The target is a DNA-binding helix-turn-helix protein from Levilactobacillus.

Target sequence: MIELDLRLIKSRRIELKLTQQDMADYLDMGSKANYSRYESGKYAFDANTIPMLHKVLGIPITKLFTQKVTDSETIASTEEVS

Starting antibody Fv, numbered sequentially along each chain: VH: QVQLVQSGAEVKKPGSSVKVSCKASGYTFTDYVMHWVRQAPGQGLEWIGYIFLSIDHTEYNQKFKDKATITADESTNTAYMELSSLRSEDTAVYYCARSSQGLNYWGQGTLVTVSS VL: DIQMTQSPSTLSASVGDRVTITCSASSSVNDVHWYQQKPGKAPKLLIYTTDILESGVPARFSGSGSGTEFTLTISSLQPDDFATYYCHQVSSTPDTFGQGTKVEVK

In silico complex, binder last:
Amino acid sequence: MIELDLRLIKSRRIELKLTQQDMADYLDMGSKANYSRYESGKYAFDANTIPMLHKVLGIPITKLFTQKVTDSETIASTEEVS
Amino acid sequence: QVQLVQSGAEVKKPGSSVKVSCKASGYTFTDYVMHWVRQAPGQGLEWIGYIFLSIDHTEYNQKFKDKATITADESTNTAYMELSSLRSEDTAVYYCARSSQGLNYWGQGTLVTVSS
Amino acid sequence: DIQMTQSPSTLSASVGDRVTITCSASSSVNDVHWYQQKPGKAPKLLIYTTDILESGVPARFSGSGSGTEFTLTISSLQPDDFATYYCHQVSSTPDTFGQGTKVEVK
């Protein structure tokens, strides 16, 4: 499962000295309270927000996502092709 | 391949100004943050500020607000830092550094020597 | 400003040693980054966001910590690792660096 890396999104925002209100303004979310729900994981960011996250945070789109790598997960869900 | 190539060493008199350049290649210049960091001889690292054209934003260490002016020219993929009213304690190596998380690409450094 | 104090300031070590460098913040920070610098060269990022290894950095480097205490560890020191190491806080403006830890041959 590939999902947004919320830890890195938060860490990068702080690194750039951006407030949650700044993020709300850039992402057209109205208030920092609304943005905060997304950064905490209470709400999921829409896929159409990803280009603006890249633009605002200066992180390659590929680095915005976690890559779940679990050997046990792949055993249960994949068929081996010989 | 990301490369940051800085302008050459400068020897300046007190009270003068210098403009250091940092030419970037190997990436979309406006998409990433460019920082400036200095290191006086035999000393540690000191953050000056950053420019981020993607959101038209510049941040400064308050210590350098009246000393440094950070700009960029996206047509030439070049960041600049101008230092004004130079003093002997401004003698340092000045680095540009690009970040996506941490300062992961650095220029070679530009030595600015301020002596009378 | 948040002061970052590294300990020790200088460390004498032999190839194969486990090396631990600490960085103490004057108040709580979210994360630190770690850099290596050799004389006459620009710093090189080793660890970002406290514990994430930068691409191309050997696995013998690791980072840990939270709050006011952070650690860089080299599990088995190699000849290439004799250098000066800096921590970097980005949680509060201005960014600040530790004063550096020089790791030198014993």

Nothing here is measured in an assay; every structure and every effect on binding is a model's prediction.

The first round makes the light-chain swap D31E, and the predicted outcome for binding is essentially no change. Aspartate and glutamate both form a salt bridge from CDR-L1 to target R7, so charge seems to matter more than reach. The starting design stays.

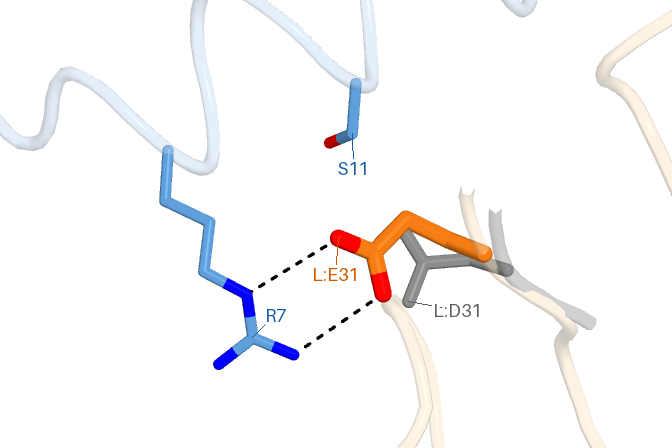
Light-chain D31E beside target R7 and S11, with the old side chain gray, the new one orange and target residues blue. Throughout, dashed lines are the polar contacts of just the one model drawn; the text counts only contacts that most of the models share.

The computed effect of heavy-chain S99Q on binding is negative. In CDR-H3, serine hydrogen-bonds to target R12 through both backbone and side chain. Glutamine merely rests against R12 and bonds to target E15, while heavy-chain G102 loses its backbone bond to E15. The longer side chain probably disrupts a closely fitted polar network, and serine is kept.

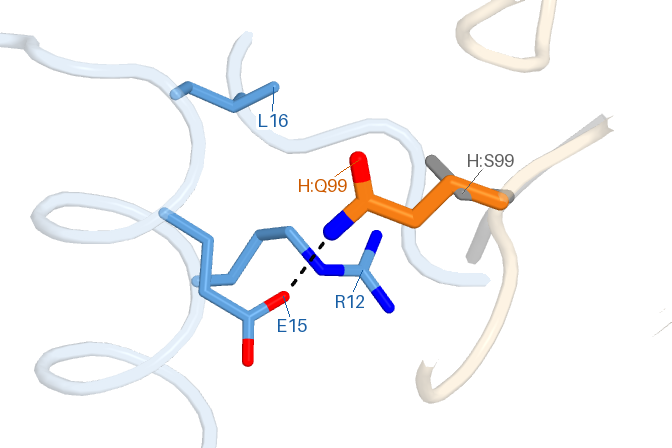
Heavy-chain S99Q with target R12, E15 and L16.

In silico, a variant combining heavy-chain Y32W and Y50A with light-chain T93E falls far below the best design so far in affinity. Beforehand, heavy-chain Y32 lies against target G58, I59 and P60, heavy-chain Y50 touches target L16 and bonds to its backbone, and light-chain T93 meets target K17. The variant cannot be placed reliably on the target, so its contacts are unknown and no single swap can be blamed. All three are dropped.

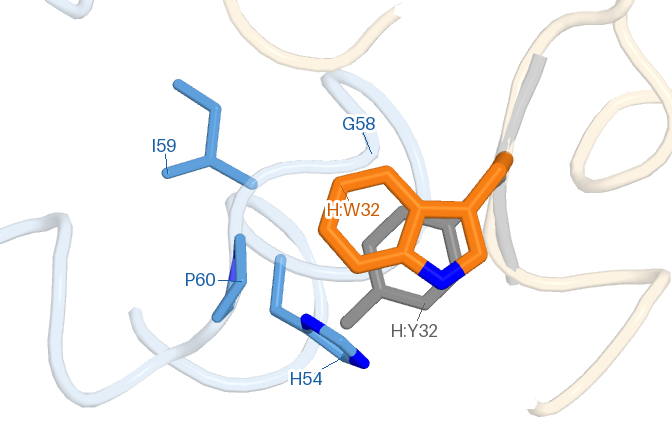
Heavy-chain Y32W with target H54, G58, I59 and P60.

The next round makes heavy-chain Q101L, and the predicted outcome is an improvement. Glutamine at this CDR-H3 position contacts only target L8, whereas leucine also reaches R12 and I59. Next door, heavy-chain S100 gains a hydrogen bond to target K63. A nonpolar side chain plausibly suits a patch made of hydrophobic residues and arginine's carbon stem. The swap is carried forward.

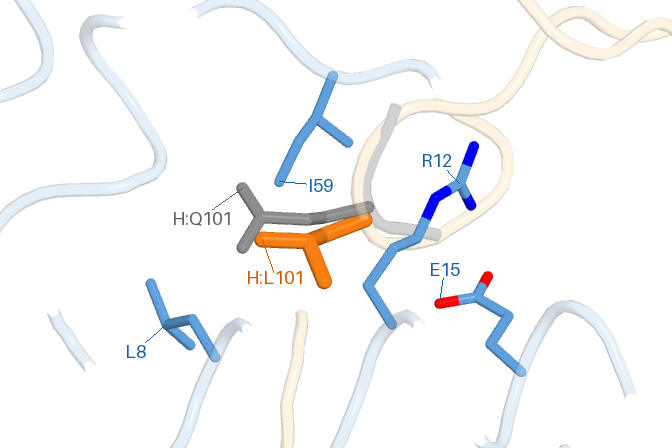
Heavy-chain Q101L, with the old binder laid onto the new pose, beside target L8, R12, E15 and I59.

The modelled effect of heavy-chain D31N is neutral. Either residue only grazes target H54 and G58 from CDR-H1, so the charge appears to contribute little. Light-chain Y48 settles against target K63 without evident benefit, and the swap is not kept.

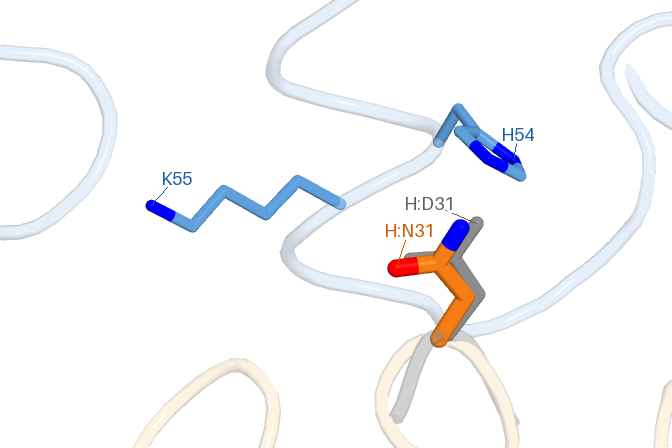
Heavy-chain D31N with target H54 and K55.

With light-chain Y48F, computed affinity is on par with the best design so far. This framework ring just brushes target K63 with or without its hydroxyl, which suggests the group does little for binding. Tyrosine stays.

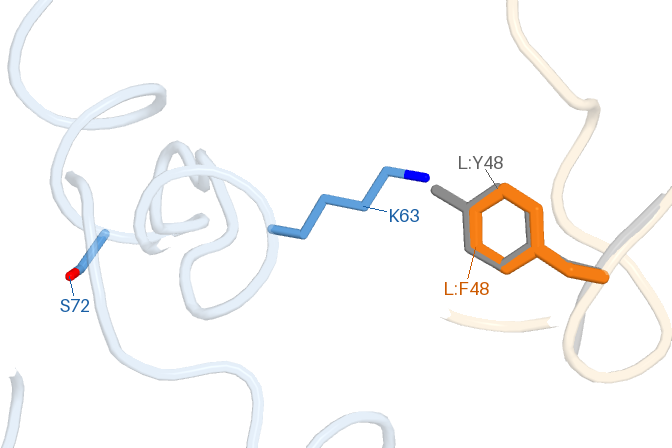
Light-chain Y48F with target K63 and S72.

Another round brings light-chain S92D, with no real change in predicted binding. Neither residue holds a lasting contact with the target from this CDR-L3 position, so the added charge has no steady partner there. The swap is set aside.

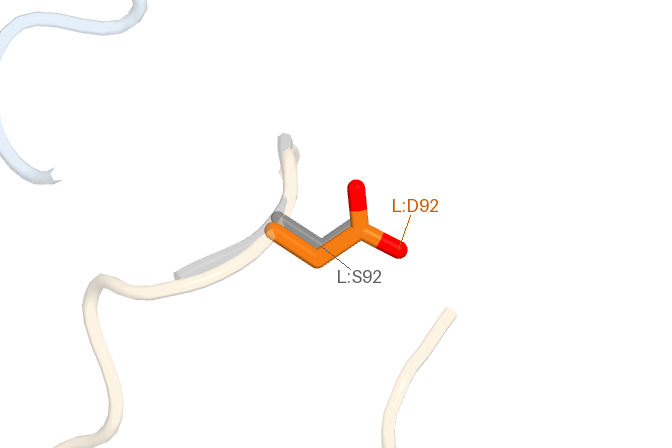
Light-chain S92D, with no target residue close enough to be drawn.

The joint effect of heavy-chain F52L, R98V and Y105L on predicted binding is negative. In CDR-H2, F52 sits against target V56, L57 and G58, a surface that leucine only skims. The two CDR-H3 swaps remove faint contacts with target E80. Nearby packing shifts too: heavy-chain Y32 leaves target G58 and I59, and heavy-chain H57 replaces I55 against target L18. Losing the ring at heavy-chain position 52 is a plausible cause, but the round does not isolate it. None is kept.

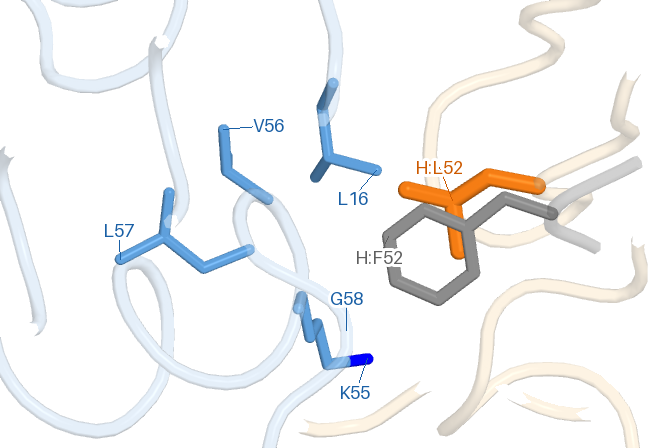
Heavy-chain F52L with target L16, K55, V56, L57 and G58.

In silico, heavy-chain S100D improves affinity over the best design so far. Both residues make a backbone hydrogen bond to target R12. Serine also touches target I59 and hydrogen-bonds to K63, while aspartate lies against target P60 and K63 and forms a salt bridge with that lysine. Giving the positive charge a negative partner likely explains the gain. The swap joins heavy-chain Q101L.

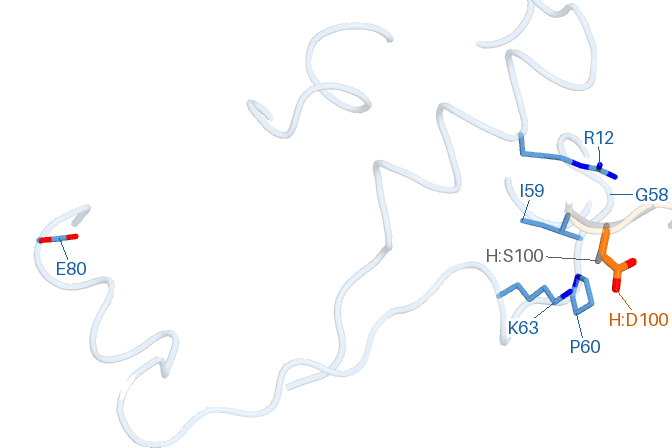
Heavy-chain S100D with target R12, G58, I59, P60, K63 and E80.

The following round combines heavy-chain S54N and S99F with light-chain I52L, and the predicted outcome is a steep decline. Heavy-chain N54 preserves the bond to the backbone of target K55. Light-chain L52 gives up packing against target L8 and only grazes R7. Heavy-chain F99 presses on target R12 and E15 without serine's hydrogen bonds, while heavy-chain L101 loses R12 and G102 again loses its bond to E15. The resemblance to S99Q suggests crowding, though the other swaps may contribute. All are discarded.

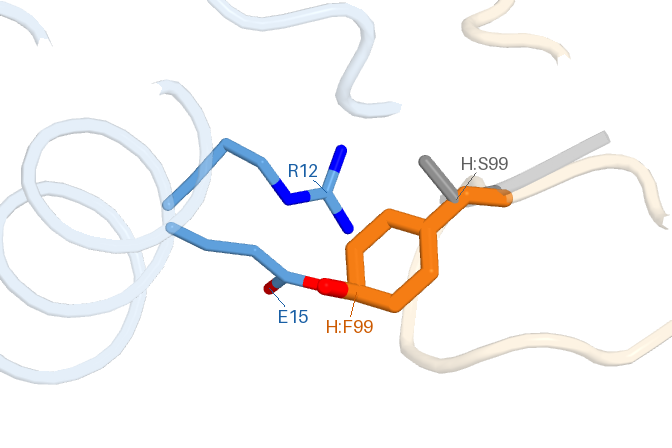
Heavy-chain S99F with target R12 and E15.

The computed effect of light-chain V90T is neutral. Threonine, similar in shape to valine, keeps the CDR-L3 packing against target E15 and the backbone bond to target K17, and adds a hydrogen bond to E15. That bond may only repay the cost of stripping water from the hydroxyl. The swap is not adopted.

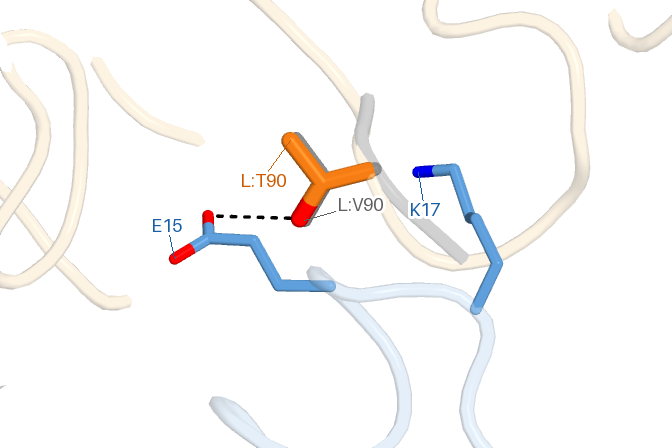
Light-chain V90T with target E15 and K17.

The heavy-chain D31S variant's modelled affinity is level with the best design so far. Aspartate brushes target H54 and G58, and serine brushes only G58. As with asparagine, the position seems too peripheral to matter much, and aspartate remains.

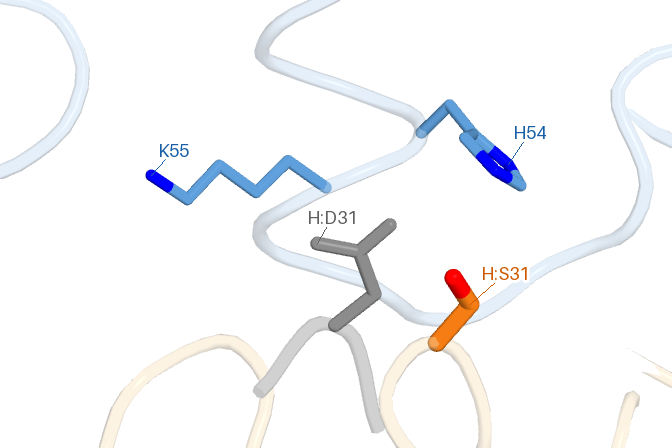
Heavy-chain D31S with target H54 and K55.

Light-chain S91I comes next, and predicted binding declines. Isoleucine turns a glancing CDR-L3 contact with target I14 into real packing, and the heavy chain gains contacts with target H54 and I59. However, the backbone bond from heavy-chain G102 to target E15 disappears, which may outweigh those gains. Serine is retained.

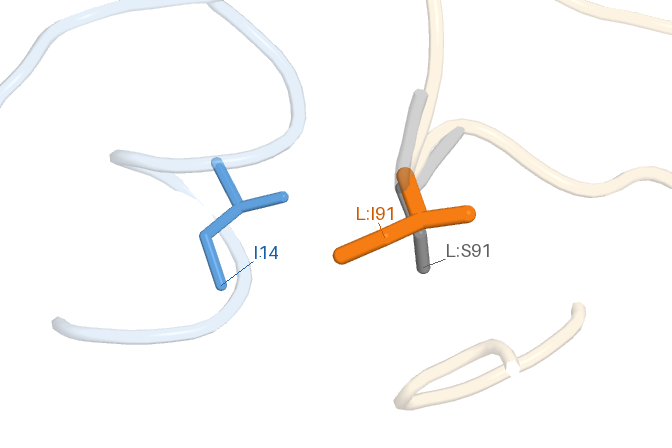
Light-chain S91I with target I14.

The predicted effect of heavy-chain L101V is neutral. Leucine at this stage contacts target L8 and R12, while valine contacts L8 and I59, and light-chain T49 and I52 lose their hold on target L8. The patch seems to accept either aliphatic shape, and leucine stays.

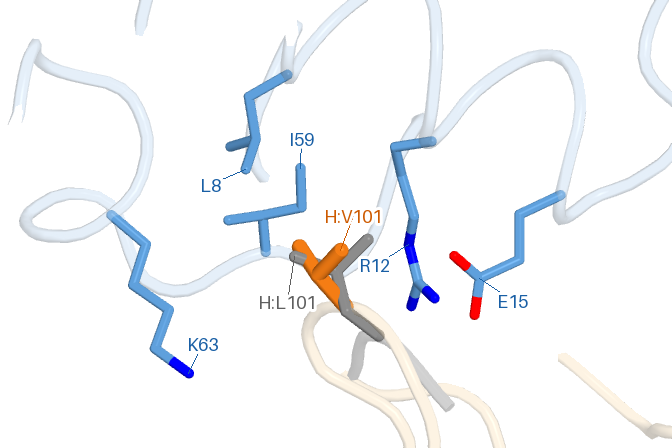
Heavy-chain L101V with target L8, R12, E15, I59 and K63.

In silico, heavy-chain Y50F and L101F together with light-chain V90F improve affinity over the best design so far. Heavy-chain F101 spans target L8, R12, I59 and K63, more of the patch than leucine covers. Heavy-chain F50 loses tyrosine's bond to the backbone of target L16 but lies against L16 and K17, and heavy-chain H57 takes over that bond. Light-chain F90 keeps valine's contacts, while light-chain T93 leaves target K17. Broader aromatic packing may explain the gain, but no swap can be credited alone. All three are kept.

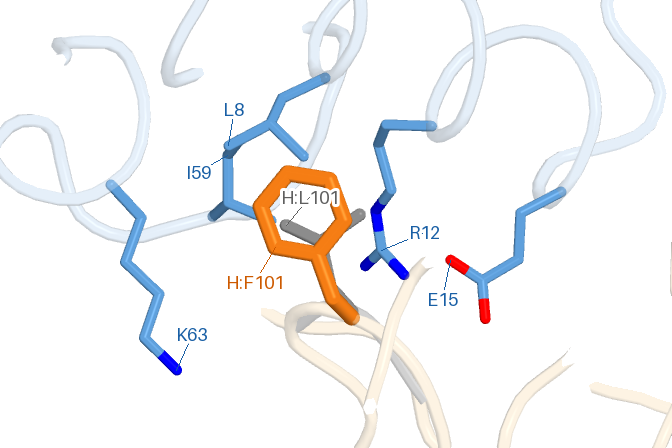
Heavy-chain L101F with target L8, R12, E15, I59 and K63.

The best design overall carries heavy-chain Y50F, S100D and Q101F with light-chain V90F, and is predicted to bind far better than the start.

Its sequence: VH: QVQLVQSGAEVKKPGSSVKVSCKASGYTFTDYVMHWVRQAPGQGLEWIGFIFLSIDHTEYNQKFKDKATITADESTNTAYMELSSLRSEDTAVYYCARSDFGLNYWGQGTLVTVSS VL: DIQMTQSPSTLSASVGDRVTITCSASSSVNDVHWYQQKPGKAPKLLIYTTDILESGVPARFSGSGSGTEFTLTISSLQPDDFATYYCHQFSSTPDTFGQGTKVEVK

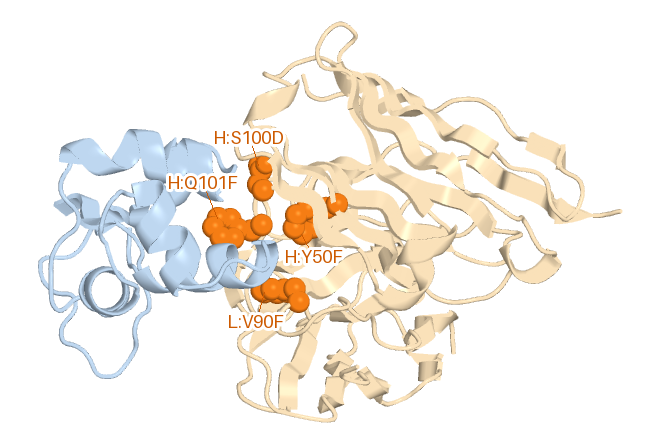
The whole final complex, with the target pale blue, the binder pale orange and side chains that differ from the start as orange spheres.

Against this target, the predictions favor a heavy-chain CDR-H3 with a small serine at 99 bonding to target R12, an aspartate at 100 pairing with target K63, and a hydrophobic side chain at 101 covering target L8 and its neighbours. The best design surrounds these with aromatic rings at heavy-chain 32, 50 and 52, over target L16 and the stretch from V56 to P60. Acidic light-chain residues at 31, 51 and 95 complement target R7 and K17.

The predictions disfavor bulk at heavy-chain 99 or light-chain 91, and every variant seen to lose the bond from heavy-chain G102 to target E15 fares worse. Removing the rings at heavy-chain 50 or 52 also looks risky, though that evidence comes from combined swaps. Swaps on the fringe, at heavy-chain 31 or light-chain 48 and 92, bring no predicted gain.